The target was SoxR, a redox-sensitive transcriptional activator of the MerR family, from Bradyrhizobium.

Target sequence: MELPNRSRMNLAGQYACPEWTWPADELIHIREMSERTSVPASALRYYEKLGLITSERETRESQRRYSKSTFYKIILITLAQSAGFNLDEIAEQLRNLPDIHPLPPKVWGPLHKIWERRIDQRVAELRQLKINLRRCTREASR

Starting nanobody, numbered sequentially along the chain: QVQLQESGGGLVQAGGSLRLSCAASGSLDSNDADGWYRQAPGKQREFVAISFGIFTDYAGSVKGRFTISRDNAKNTVYLQMNSLEPEDTAVYYCNVFDSDNDYWGQGTQVTVSA

Co-folded model of the target and the binder:
Amino acid sequence: MELPNRSRMNLAGQYACPEWTWPADELIHIREMSERTSVPASALRYYEKLGLITSERETRESQRRYSKSTFYKIILITLAQSAGFNLDEIAEQLRNLPDIHPLPPKVWGPLHKIWERRIDQRVAELRQLKINLRRCTREASR
Amino acid sequence: QVQLQESGGGLVQAGGSLRLSCAASGSLDSNDADGWYRQAPGKQREFVAISFGIFTDYAGSVKGRFTISRDNAKNTVYLQMNSLEPEDTAVYYCNVFDSDNDYWGQGTQVTVSA
Repeated sequence: MELPNRSRMNLAGQYACPEWTWPADELIHIREMSERTSVPASALRYYEKLGLITSERETRESQRRYSKSTFYKIILITLAQSAGFNLDEIAEQLRNLPDIHPLPPKVWGPLHKIWERRIDQRVAELRQLKINLRRCTREASR
Repeated sequence: QVQLQESGGGLVQAGGSLRLSCAASGSLDSNDADGWYRQAPGKQREFVAISFGIFTDYAGSVKGRFTISRDNAKNTVYLQMNSLEPEDTAVYYCNVFDSDNDYWGQGTQVTVSA
């Protein structure tokens, strides 16, 4: 799992979601996408190789360009990664979602429930780590 | 409006297997989350498994031993439970959830003897 490093100043729970600021029908290049989403260009190409996102090209030699719909799919992928899912798990979740923006309200409830469960598991694991460290420290001081 | 009815519970020896079924009274939506929860006497209800299409997730205590699935033709959600332990003893509840509706079954007892 990889966390977005360029947004870490908001790690205390005030992370602001990136917004699409171009005209709705505009396509943007991979560099612009990478800057706005804080996702490295290599990761974006890997998402495309896995079939998680698509790009548009006029010719085989043209640079890849990305739509508004793809932008919000990339945001969704990064949020799911932050919750603790690997790319295979994310692909399975995306497969059950309509390929439209904005997502219908009815899918957000189930999606949030899934993400919250994984986050709760991670919190429990960190709490157990604290307990283990206390035990280790006590044993070392004897 | 959907009604859920669990079945398949019972008494089993440790190391054994059971398959729980959850029959729905109507068609289930492909975008619903399916879930299984359990509650042992004197404890709070705890999460066991959830599915969302082909995506699945499990409580750490059951991962690798339990499998959630759905058969859309039968409108039925399943929980396959293998390598059962006494700690798995509980009433198991089926859940189907979307943003508008939160359906629960009445529960089925699973008892795992040493």

Every structure and every effect on binding described here was predicted by computation, and none was measured.

## Mutant 1: F55M

In the starting design, which served as the first reference, Phe55 of the binder's CDR2 lay against the target's Phe85, Glu89, Glu92, Gln93 and Ile114. With methionine there, the mutant ranked far lower and was dropped. The model could not place it confidently on the target. Methionine is also hydrophobic, but its flexible chain probably could not replace a broad, rigid ring.

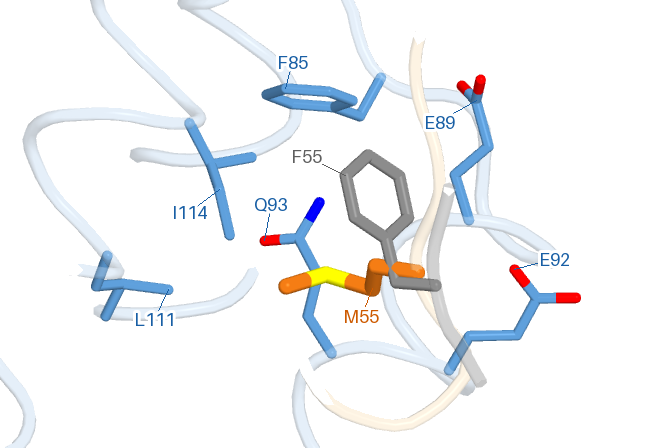
F55M overlaid on the reference pose, with the old side chain gray, the new one orange, and target residues including Phe85, Glu92 and Ile114 blue. These views use one predicted model apiece and draw its polar contacts as dashes; the text counts only contacts that most of the models share.

## Mutant 2: F52V

Phe52, also in CDR2, packed against the target's Asn96, Leu97, Pro110 and Ile114. The calculation strongly disfavored valine in its place and found no reliable binding pose. Such a short side chain probably left this largely nonpolar patch unfilled.

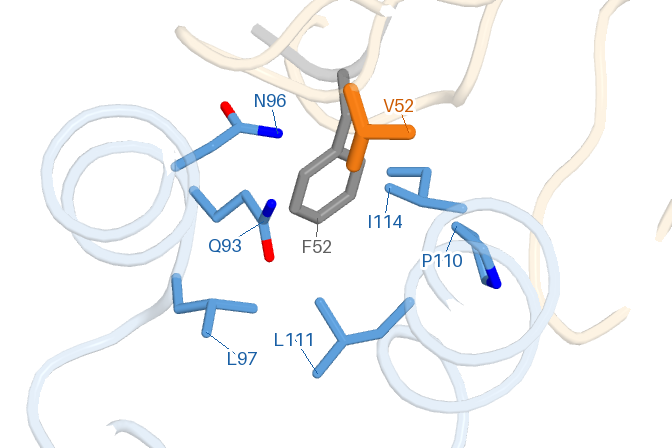
F52V overlaid on the reference pose, near target Asn96, Leu97, Pro110 and Ile114.

## Mutant 3: G53S

This mutation added a small polar side chain at CDR2's Gly53, which only grazed target Asn96. The mutant scored far below the reference, and its placement was uncertain. So faint a contact did not explain the result. The loop may have needed a backbone shape peculiar to glycine, or lacked room for a side chain.

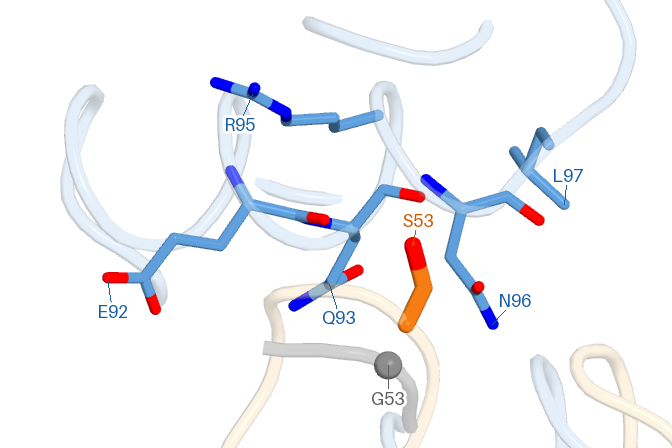
G53S overlaid on the reference pose, near target Glu92, Gln93 and Asn96.

## Mutant 4: N95M

The binder's Asn95, at the start of CDR3, hydrogen-bonded to target Lys113. Changing it to methionine made the design far less likely to bind, by the model. No dependable complex emerged, plausibly because the lysine's charged tip had lost an amide partner and gained a nonpolar neighbor.

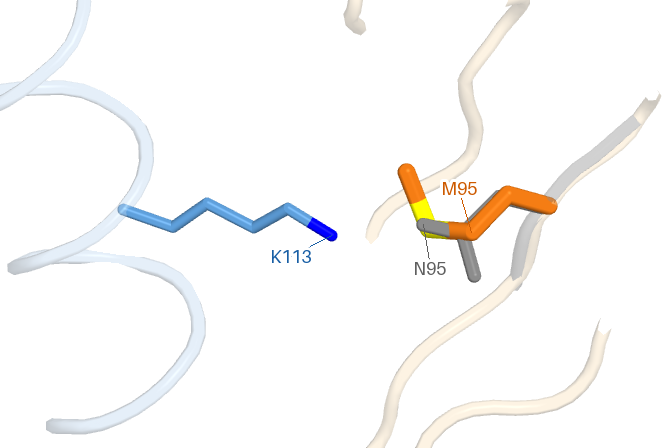
N95M overlaid on the reference pose, beside target Lys113.

## Mutant 5: F52L

Leucine replaced the binder's Phe52, whose ring rested on target Asn96, Leu97, Pro110 and Ile114. The mutant ranked far lower than the reference and had no trustworthy pose. Together with the valine result, this suggested that hydrophobicity alone was insufficient and that the ring's size or flat shape mattered.

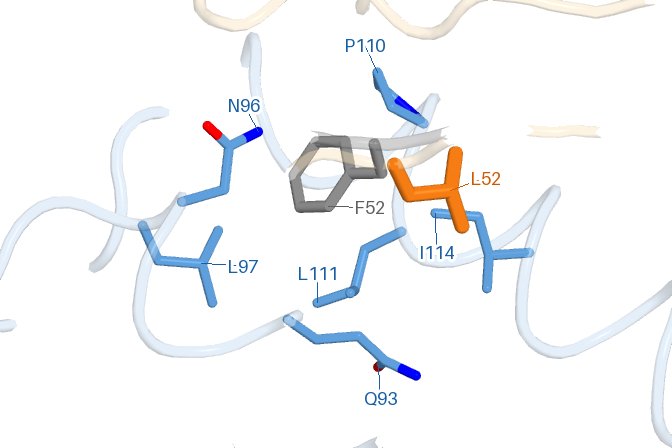
F52L overlaid on the reference pose, near target Leu97, Pro110 and Ile114.

## Mutant 6: T56Y

Thr56 in CDR2, which just brushed target Glu92, became tyrosine. This was strongly disfavored by the calculation, which could not settle on a binding arrangement. The contacts offered no clear cause. The ring may have crowded its surroundings, or threonine may have supported the backbone next to binder Phe55.

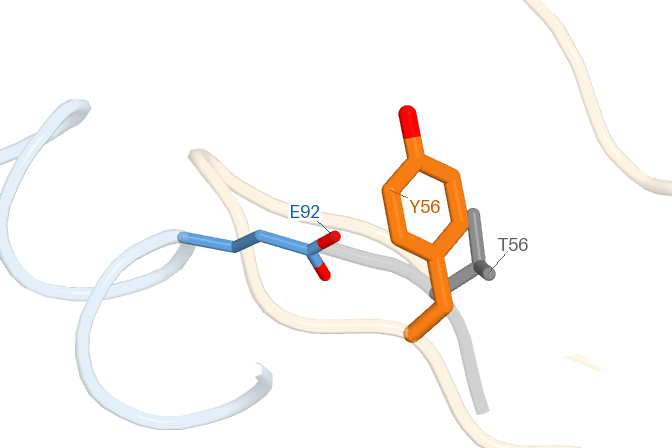
T56Y overlaid on the reference pose, beside target Glu92.

## Mutant 7: N95F

Phenylalanine took the place of binder Asn95, a hydrogen-bond partner of target Lys113. The result scored far below the reference and could not be positioned with confidence. Like methionine, phenylalanine is larger and less polar than asparagine, so either crowding or the missing hydrogen bond could have accounted for both results.

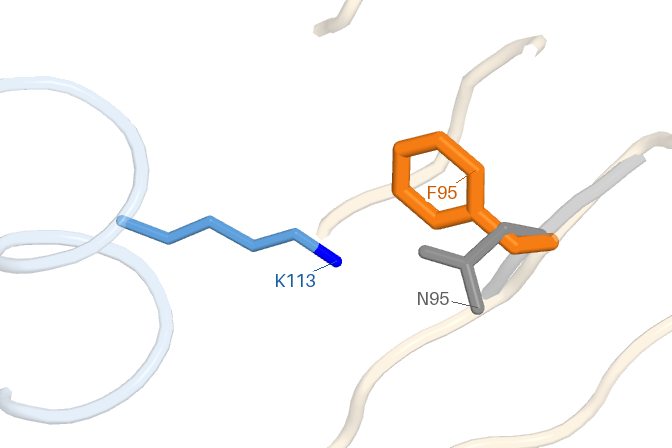
N95F overlaid on the reference pose, beside target Lys113.

## Mutant 8: N31V

In CDR1, Asn31 hydrogen-bonded to the backbone of target Asn96 and leaned on target Val107. By the model, the valine mutant was far less likely to bind, so the starting design remained the reference. No reliable pose was found. Valine can pack against a neighbor but has no polar side-chain group, which pointed to the lost hydrogen bond as a likely cause.

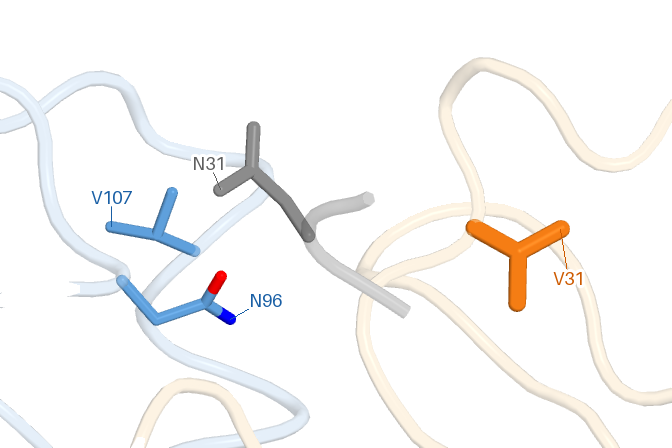
N31V overlaid on the reference pose, near target Asn96 and Val107.

## Mutant 9: F97D

Phe97 in the binder's CDR3 lay along the target helix at Gly109, Pro110 and Lys113. With aspartate there, the mutant ranked higher and became the reference.

Asp97 still packed against target Lys113 and now formed a salt bridge with it, while the ring's contacts with Gly109 and Pro110 disappeared. Elsewhere, binder Phe52 gained packing against target Gln93, as did binder Ser99 against target Pro110, and binder Asn31 lost touch with target Val107. Giving the lysine a polar partner was probably worth more than covering the helix with a ring.

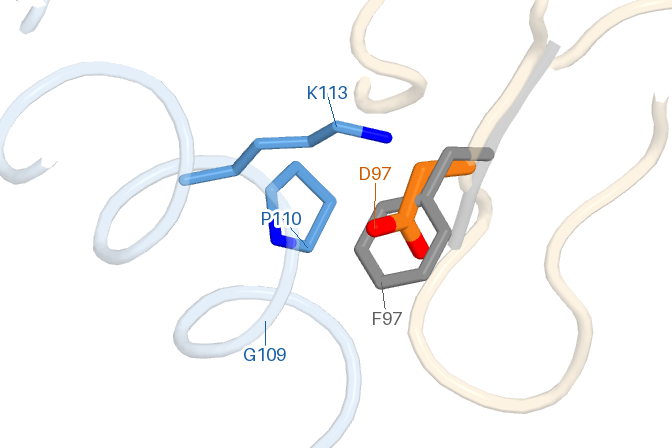
F97D, shown with target Gly109, Pro110 and Lys113.

## Mutant 10: D97R

Arginine reversed the charge of the binder's new Asp97, which had paired with target Lys113. The calculation strongly disfavored the mutant relative to the F97D reference, and aspartate was kept. No convincing complex was predicted. A long, positive side chain probably repelled the lysine and may also have been hard to accommodate.

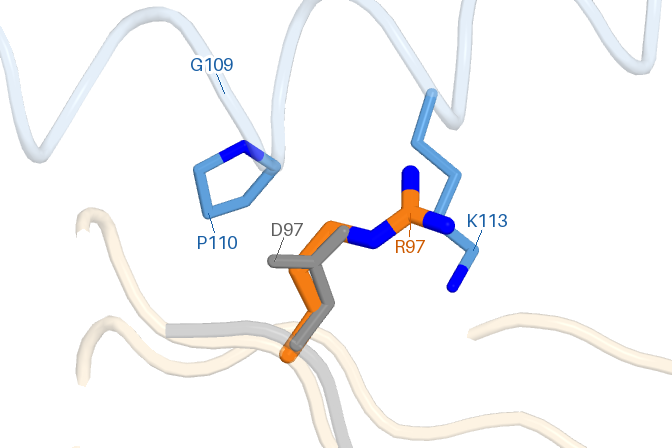
D97R overlaid on the reference pose, near target Gly109, Pro110 and Lys113.

## Mutant 11: G53D

Binder Gly53, in marginal contact with target Asn96, was mutated to aspartate. The mutant scored far below the reference, with no well-defined pose. Since neutral serine had fared similarly, a need for glycine's small size or backbone freedom was a likelier explanation than charge.

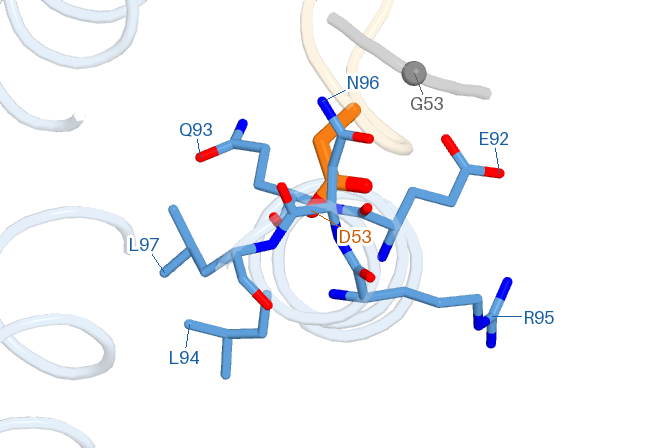
G53D overlaid on the reference pose, along target Glu92 to Leu97.

## Mutant 12: D100Y

Asp100 in CDR3 made no consistent contact with the target in the reference. Tyrosine at this position ranked far lower and left the binder's placement unresolved. Direct contacts could not account for this. The aspartate may have helped shape the loop, or contributed longer-range attraction to target Lys106.

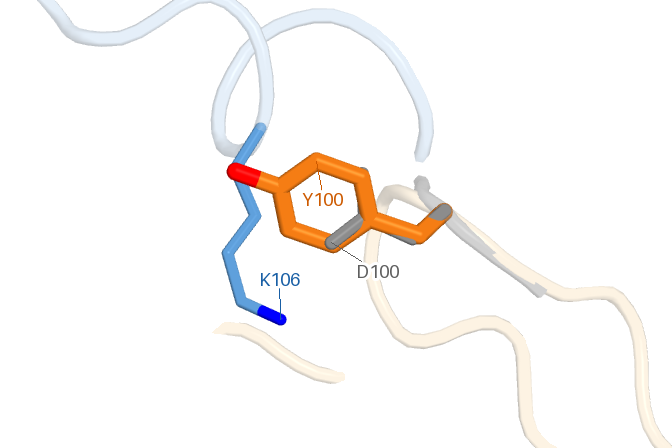
D100Y overlaid on the reference pose, near target Lys106.

## Mutant 13: I54G

This mutation removed the side chain of CDR2's Ile54, which rested against target Glu92 and Arg95. The mutant was less likely to bind, by the model, and was not carried forward.

Gly54 made a backbone-to-backbone hydrogen bond with target Glu92, and binder Asn31 picked up contact with target Leu97. However, target Asn96 lost its hydrogen bonds to binder Ser30 and Asn31, along with its packing against binder Phe52. Isoleucine therefore seemed to help seat both CDR1 and CDR2, a role that the new hydrogen bond apparently could not replace.

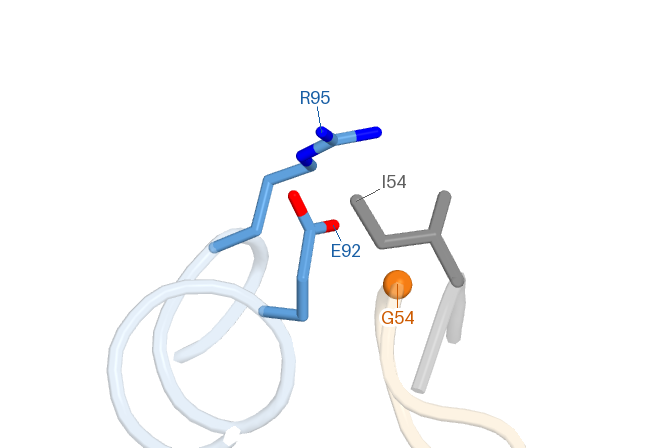
I54G, shown with target Glu92 and Arg95.

## Mutant 14: S99G

Ser99 in CDR3 hydrogen-bonded to the backbone of target Lys106 and packed against that residue and Pro110. Its replacement by glycine was strongly favored by the calculation, making F97D/S99G the reference.

Gly99 only skimmed target Lys106, Gly109 and Pro110, but the neighboring binder Asp100 now packed against Lys106. Glycine may have relieved crowding or let the loop bend into a better fit against the helix. Serine's hydrogen bond had been a poor guide to whether that residue was worth keeping.

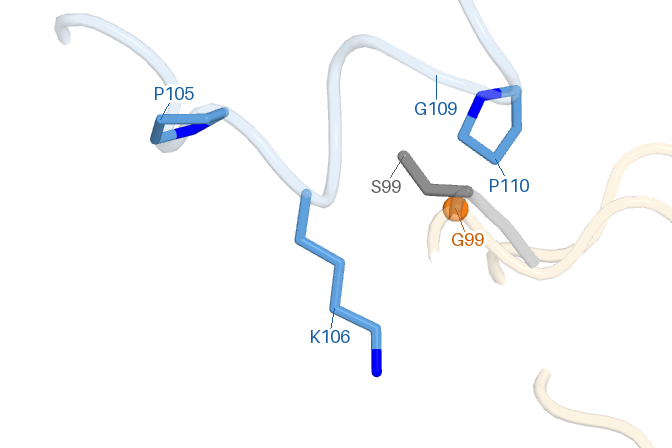
S99G, shown with target Pro105, Lys106, Gly109 and Pro110.

## Mutant 15: D57F

Asp57 in CDR2 formed a salt bridge with target Arg118. With phenylalanine in its place, the design ranked far lower than the F97D/S99G reference and yielded no credible pose. The likely cost was the loss of the charge pair, perhaps compounded by the bulk of the ring.

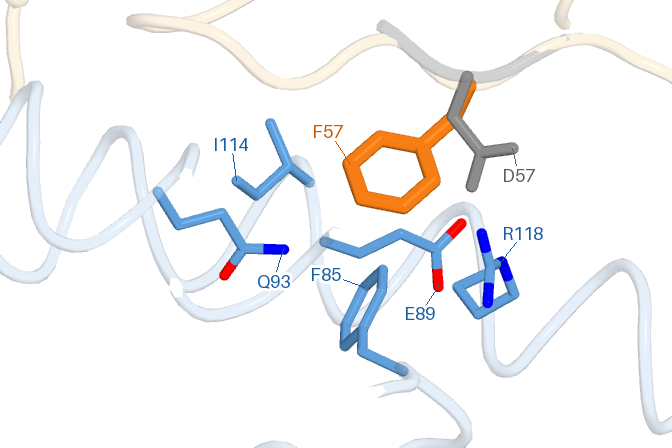
D57F overlaid on the reference pose, near target Phe85, Ile114 and Arg118.

## Mutant 16: A33I

Ala33 in CDR1, which sat against target Pro110, was enlarged to isoleucine. The model rated this mutant far less likely to bind and gave it no assured position on the target. Alanine's methyl group may already have filled the available space, so that a larger, branched side chain pushed the surfaces apart.

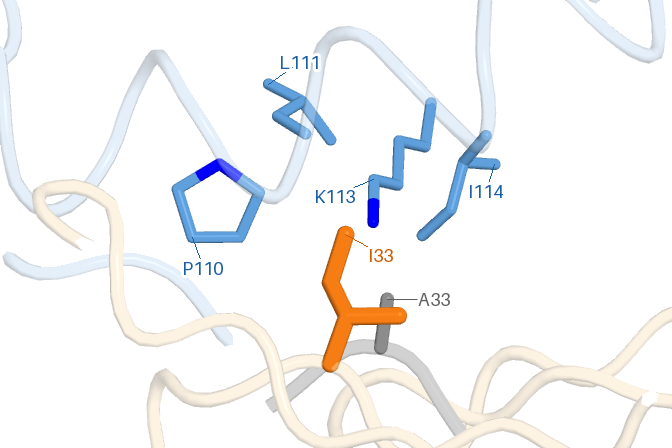
A33I, shown with target Pro110, Leu111, Lys113 and Ile114.

## Mutant 17: D97T

Threonine replaced binder Asp97, which packed against target Lys113 and formed a salt bridge with it. The mutant scored about level with the reference, which was retained.

Thr97 hydrogen-bonded to target Lys113 and packed against both it and Pro110. Target Lys106 lost its packing and salt bridge with binder Asp100 and paired with binder Asp29 instead. Binder Asn31 and Tyr37 also gained packing against target Val107 and Arg117, respectively. With Gly99 present, a negative charge at binder position 97 thus appeared dispensable, and a small polar side chain served about as well.

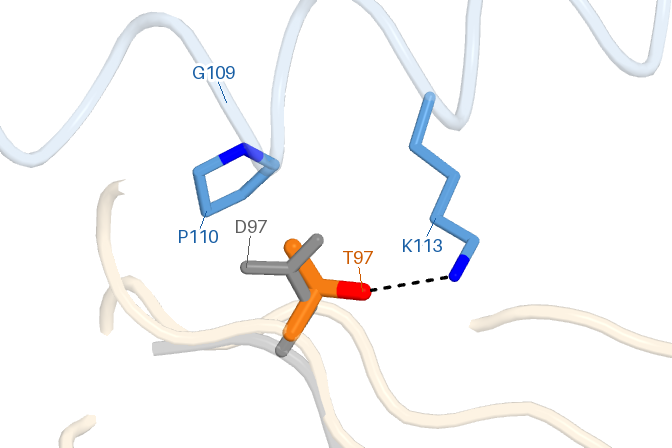
D97T, shown with target Gly109, Pro110 and Lys113.

## The final design and what the target wanted

The best design overall was F97D/S99G, which ranked far higher than the starting nanobody and had a confidently predicted interface.

Final sequence: QVQLQESGGGLVQAGGSLRLSCAASGSLDSNDADGWYRQAPGKQREFVAISFGIFTDYAGSVKGRFTISRDNAKNTVYLQMNSLEPEDTAVYYCNVDDGDNDYWGQGTQVTVSA

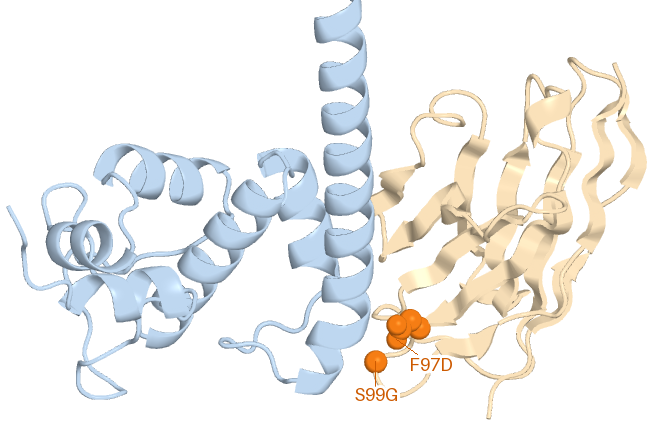
The whole final complex, with the target pale blue, the binder pale orange and the F97D/S99G changes marked by orange spheres.

The predictions favored an aromatic core in CDR2. Binder Phe52 covered the target patch around Leu97, Pro110, Leu111 and Ile114, while binder Phe55 lay among Phe85, Ile114 and the target helix bearing Glu89, Glu92 and Gln93. Every nonaromatic replacement tried at these positions was strongly disfavored. Between the rings, the model preferred glycine at 53 and the packing of isoleucine at 54.

Around that core, the predictions favored polar or acidic partners for the target's basic residues. Target Lys113 was met by binder Asn95, Asp97 and Asp102, with threonine a comparable choice at 97. Target Arg118 paired with binder Asp57, and target Lys106 with binder Asp100, apparently helped by glycine at 99. In CDR1, Ser30 and Asn31 hydrogen-bonded to target Asn96. The framework's Tyr37 and Phe47 engaged target Arg117, although they, like binder Ser30 and Asp102, were never mutated, so their importance was untested.

By the model, the changes to avoid in the binder were losing the ring at 52 or 55, adding a side chain at 53, stripping the one at 54, and putting a positive charge at 97. Nonpolar replacements for Asn31, Asp57 and Asn95 were also disfavored, as were the bulkier residues tried at 33, 56 and 100, even where the original residue made little contact with the target.